# Editing an antibody Fv against UPF0235 protein A2W00_00375

The target is UPF0235 protein A2W00_00375, from unclassified Candidatus Eisenbacteria.

Target sequence: MSARIAVRVHPGARRAGLQGWRDDGALRIAVAAPPEGGRANRALLELLSDVLGVRRSALTLVRGASARDKVVDVRGLEAAELRRRIAVALREQEGGASD

Starting heavy (HC) and light (LC) chains, each numbered sequentially: VH: EVQLLESGPGLVKPSQTLSLTCTVSGGSIDSGTSLWSWIRQHPGKGLEWIGYISYSGSTYYNPSLKSRVAMSVDTSKNQFSLTLSSVTAADTAVYYCARMLLVFKRFPIWGQGTLVTVSS VL: DIQMTQSPSSLSASVGDRVTIACRASQSIRKRVNWYQQKPGKAPKLLIYAAEFLQSGVPSRFSGSGSGTDFTLTISSVRPEDFATYFCQQGYSRHLTFGQGTKVDIK

Every structure here, and every gain, loss or lack of change, is a computed estimate rather than a measurement.

## The light-chain loops at the target's C-terminal end

Q: In CDR-L3, LC Tyr92 rests against target Ala97, and its backbone hydrogen-bonds to target Ser98. What does LC Tyr92Gly do?

A: Predicted affinity is about the same, and the starting sequence remains the working design. Glycine makes no lasting contact, while LC Arg32 now touches target Gly96. The tyrosine's contacts appear dispensable.

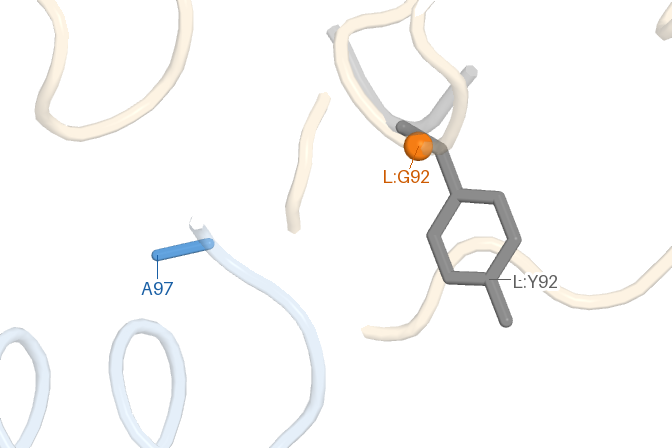
LC Tyr92Gly beside target Ala97, with the old side chain in gray, the new in orange and the target in blue. Throughout, dashed lines are the polar contacts of just the one model drawn; the text follows the consensus of the predictions, so the two can differ.

Q: LC Arg30, in CDR-L1, lies against target Glu92, forms a salt bridge with it, and hydrogen-bonds to the backbone of target Arg91 and Gly95. How does LC Arg30Ala fare?

A: The mutant comes out behind in the prediction, so arginine stays. The complex cannot be modelled with confidence, leaving its new contacts unknown. Losing both reach and positive charge probably removes an anchor.

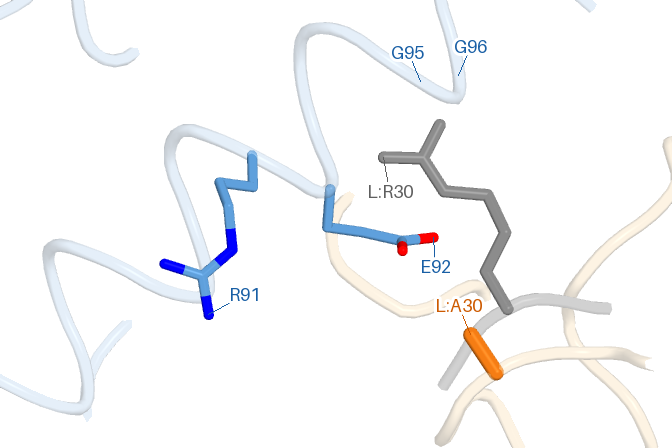
LC Arg30Ala with target Arg91, Glu92, Gly95 and Gly96.

## CDR-H3 and the edge of CDR-H1

Q: HC Val103, in CDR-H3, sits against target Val51. What follows from HC Val103Ile?

A: This edit is expected to enhance affinity and enters the working design. Isoleucine still touches target Val51, and LC Tyr92 loses its hydrogen bond to target Ser98. The extra carbon may fill this hydrophobic spot more completely.

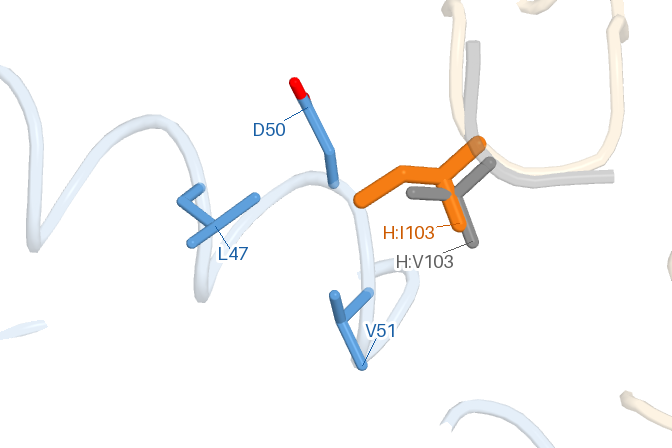
HC Val103Ile near target Leu47, Asp50 and Val51.

Q: HC Asp30, in CDR-H1, has no consistent contact with the target. Does the hydrophobic replacement HC Asp30Ile matter?

A: The prediction is essentially level, and the edit is not kept. Isoleucine finds no partner either. Elsewhere, LC Arg30 loses its hydrogen bond to the target Gly95 backbone at no evident cost.

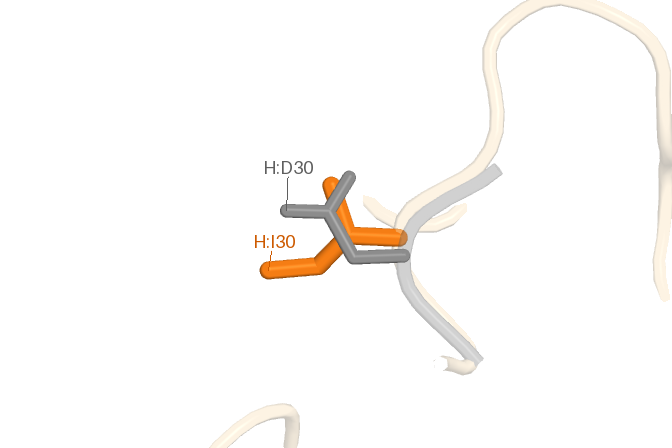
HC Asp30Ile, with no target residue near enough to draw.

Q: What about a small polar residue at that same non-contacting position, HC Asp30Ser?

A: Predicted binding again holds steady, and aspartate stays. Serine also fails to engage the target. Acidic, hydrophobic and polar side chains perform alike here, probably because the position lies outside the interface.

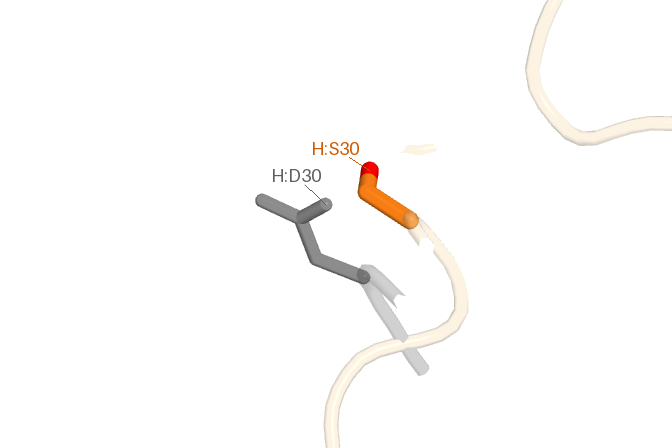
HC Asp30Ser, with no target residue within drawing distance.

## The loops facing the target's acidic residues

Q: In the working design, LC Arg30 touches target Glu92 and Gly95, with a salt bridge to the former and a hydrogen bond to the latter's backbone. How does the long but uncharged replacement LC Arg30Met compare?

A: It is a poorer predicted binder and is set aside. No reliable model of the complex emerges. Since both alanine and methionine fall short, length alone seems insufficient, and arginine's charged tip is probably what suits this site.

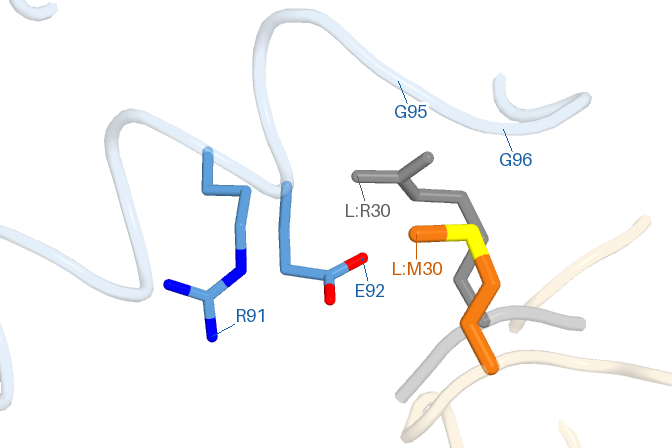
LC Arg30Met alongside target Arg91, Glu92, Gly95 and Gly96.

Q: HC Thr33, in CDR-H1, hydrogen-bonds to target Glu46 and Asp50 and leans on target Leu47. What is the effect of HC Thr33Ile?

A: The edit is expected to reduce affinity, so threonine remains. The mutant's placement is too uncertain to read contacts from. Isoleucine keeps the branched shape but lacks the hydroxyl, which plausibly leaves a nonpolar group facing carboxylates that need a hydrogen-bond donor.

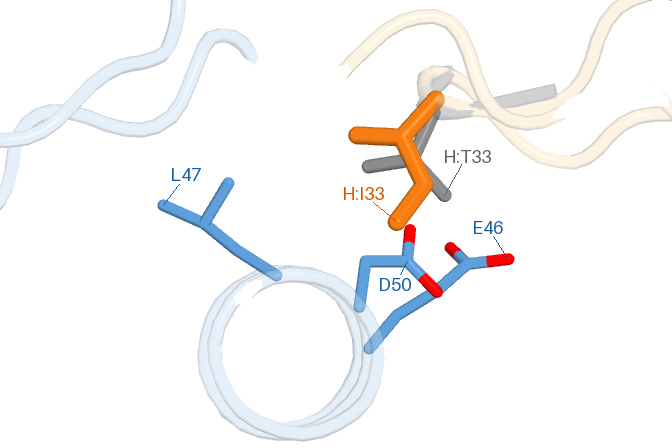
HC Thr33Ile, overlaid on the earlier design's pose, with target Glu46, Leu47 and Asp50.

Q: HC Leu102, in CDR-H3, makes no stable target contact, and LC Lys31, in CDR-L1, only grazes target Glu92. What happens with HC Leu102Lys + LC Lys31Ile?

A: The mutant comes out far ahead in the prediction, and both edits join the working design. LC Ile31 settles against target Glu92, while HC Lys102 just brushes target Asp99. LC Gln55 gains contact with target Gly53, and LC Arg30 loses its hydrogen bond to target Gly95. Isoleucine may cover the nonpolar stem of the glutamate, and the new lysine may complement the acidic tail, but neither edit is tested alone, so the credit cannot be divided.

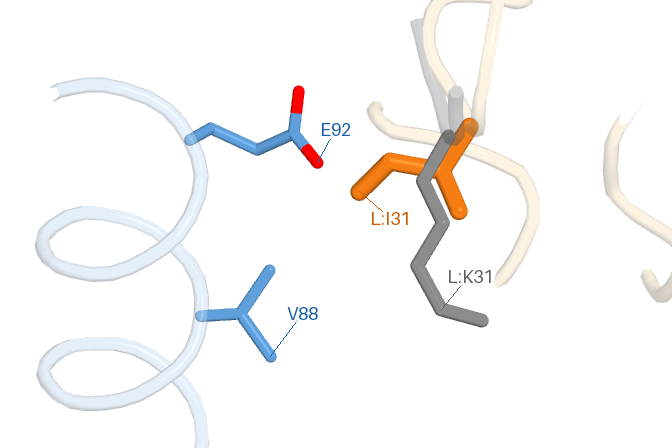
The LC Lys31Ile edit with target Val88 and Glu92.

## CDR-L2 and CDR-L1 along the target helices

Q: LC Phe53, in CDR-L2, lies across target Arg84, Arg85 and Val88. How does LC Phe53Trp perform?

A: It is a far poorer predicted binder, and phenylalanine is retained. Tryptophan keeps target Arg85 and Val88 but loses Arg84. HC Phe104 shifts from target Ala89 to Val88, while HC Lys105 and LC Tyr49 lose hydrogen bonds to the backbone of target Ser98 and Val51, respectively. Such scattered changes suggest that the larger ring disturbs the seating of both chains.

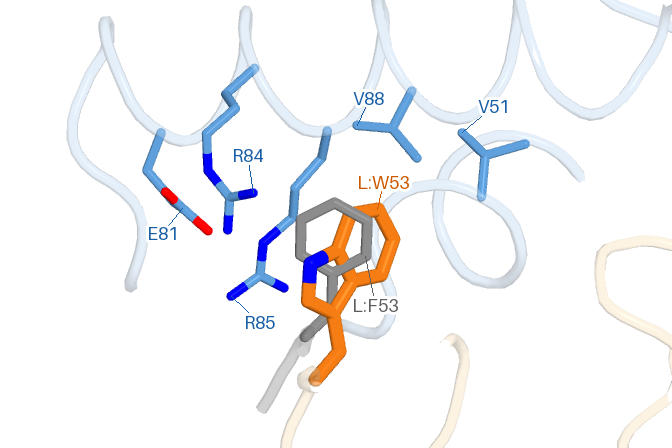
LC Phe53Trp among target Val51, Glu81, Arg84, Arg85 and Val88.

Q: LC Arg32, in CDR-L1, presses against target Glu92, hydrogen-bonds to its backbone, and forms salt bridges with target Glu92 and Asp99. Where does LC Arg32Gly land?

A: It falls behind in the prediction and is dropped. Glycine holds no steady contact, and HC Lys105 loses its hydrogen bond to target Ser98. LC Arg94 picks up a salt bridge to target Asp99, apparently too little to replace the hold on target Glu92.

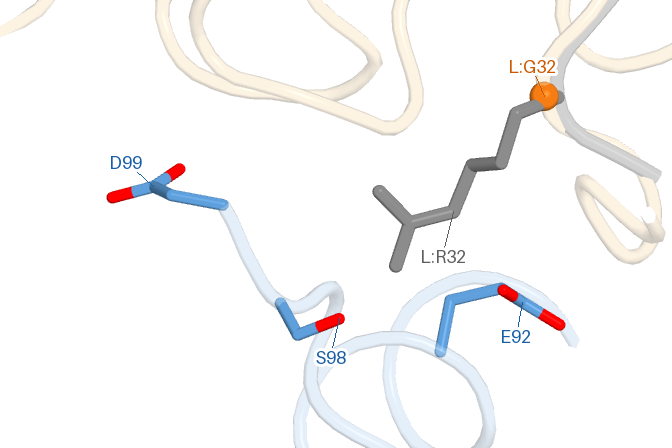
LC Arg32Gly near target Glu92, Ser98 and Asp99.

Q: LC Ser56, in CDR-L2, shares a backbone-to-backbone hydrogen bond with target Gly53 and touches target Val54. What does LC Ser56Val change?

A: Affinity is expected to fall, so serine stays. Valine still touches target Val54, but the hydrogen bond disappears, as does the contact between LC Gln55 and target Gly53. A branched side chain may keep the backbones from approaching closely.

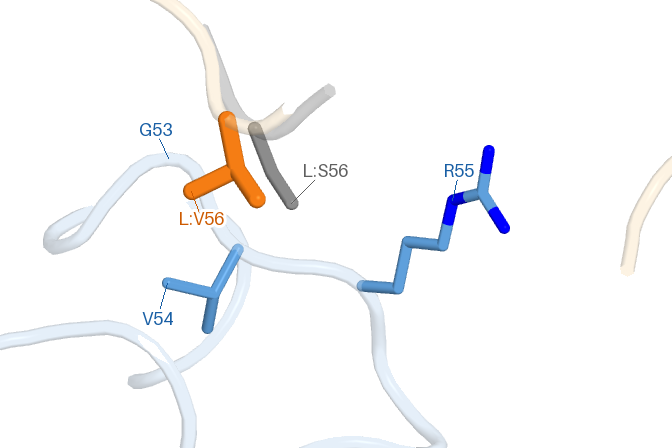
LC Ser56Val beside target Gly53, Val54 and Arg55.

## CDR-H3 at target Asp50

Q: HC Leu101 rests on target Asp50. What is the result of HC Leu101Thr?

A: The mutant is a better predicted binder and becomes the working design. Threonine keeps that contact, and HC Ile103 now reaches target Asp50 too. HC Thr33 trades packing against target Leu47 for Ala43 and Glu46 and loses its hydrogen bond to target Asp50. HC Arg99 gives up its salt bridge to target Glu46. A smaller, polar residue may suit the acidic neighbour, though these mixed changes do not clearly explain the gain.

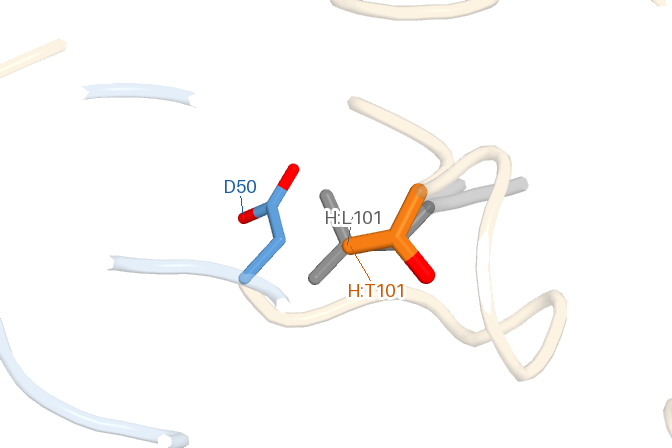
HC Leu101Thr next to target Asp50.

## CDR-L2 and its neighbours

Q: The backbone of LC Leu54, in CDR-L2, hydrogen-bonds to target Arg85. How does LC Leu54Pro fare?

A: Predicted affinity hardly moves, and leucine is kept. The hydrogen bond survives, though LC Arg30 loses contact with target Gly95. The bond presumably uses the backbone carbonyl, which proline retains despite lacking an amide hydrogen.

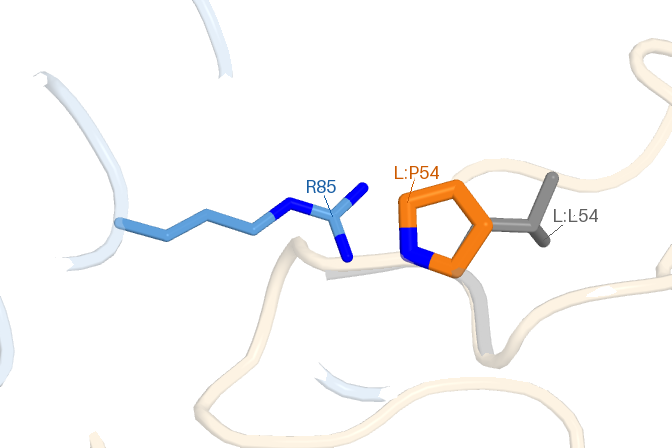
LC Leu54Pro with target Arg85.

Q: LC Arg32 now holds target Glu92 through packing, a salt bridge and a hydrogen bond to its backbone, while LC Glu52, in CDR-L2, pairs with target Arg84. What comes of LC Arg32Lys + LC Glu52Asp?

A: The mutant roughly ties in the prediction, and neither edit is adopted. Lysine keeps the packing and hydrogen bond without the salt bridge, and aspartate still pairs with target Arg84. HC Phe104 gains contact with target Val88, and LC Ser56 adds a hydrogen bond to the target Gly53 backbone. Preserving the charges may suffice, although opposing effects could also cancel.

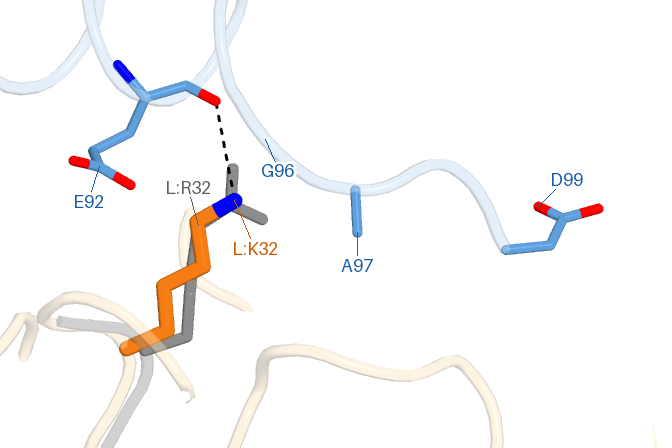
The LC Arg32Lys edit with target Glu92, Gly96, Ala97 and Asp99.

Q: LC Gln55, in CDR-L2, sits against target Gly53. What does LC Gln55Leu do?

A: It is expected to leave affinity much as it is, so glutamine stays. Leucine only skims target Gly53, while LC Arg94 gains contact with target Asp99. The glutamine's contact seems either minor or easily offset.

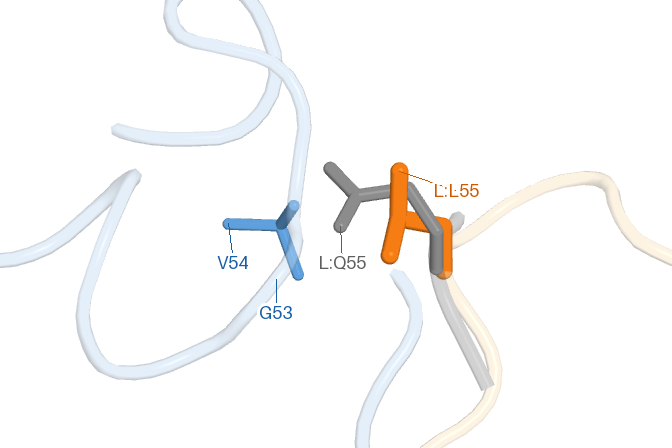
LC Gln55Leu near target Gly53 and Val54.

## The whole interface

The best design carries HC Leu101Thr + HC Leu102Lys + HC Val103Ile + LC Lys31Ile. It is a far better predicted binder than the start, with a confidently modelled interface.

Final sequence: VH: EVQLLESGPGLVKPSQTLSLTCTVSGGSIDSGTSLWSWIRQHPGKGLEWIGYISYSGSTYYNPSLKSRVAMSVDTSKNQFSLTLSSVTAADTAVYYCARMTKIFKRFPIWGQGTLVTVSS VL: DIQMTQSPSSLSASVGDRVTIACRASQSIRIRVNWYQQKPGKAPKLLIYAAEFLQSGVPSRFSGSGSGTDFTLTISSVRPEDFATYFCQQGYSRHLTFGQGTKVDIK

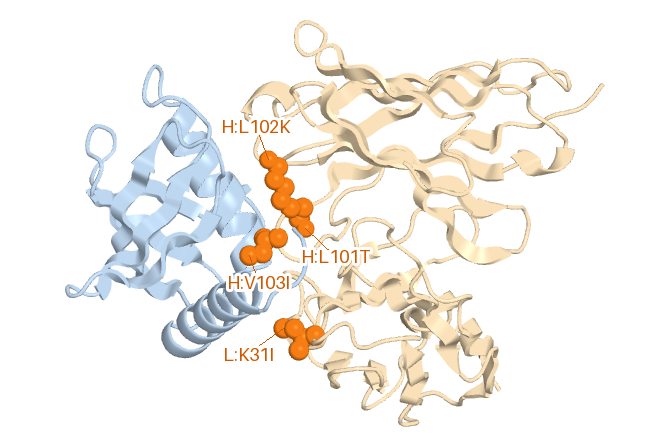
The final complex, with the target in pale blue, the binder in pale orange and side chains that differ from the start as orange spheres.

Around target Glu92, the predictions favor long, positive side chains: arginine at LC 30, and arginine or possibly lysine at LC 32. They also favor LC Ile31 with HC Lys102, supported only as a pair.

Along the target helix bearing Glu46, Asp50 and Val51, they favor a hydroxyl at HC 33, threonine over leucine at HC 101, and isoleucine over valine at HC 103. Against target Arg84, Arg85 and Val88 they favor LC Phe53, and beside target Gly53 the small LC Ser56. HC Arg99, Phe104, Lys105 and Arg106 and LC Tyr49 also make modelled contacts, but no edit tests them.

The changes to avoid, by these predictions, are removing the basic side chain at LC 30 or LC 32, making HC 33 nonpolar, and adding bulk at LC 56 or especially LC 53. The replacements tried at HC 30, LC 54, LC 55 and LC 92 make little predicted difference.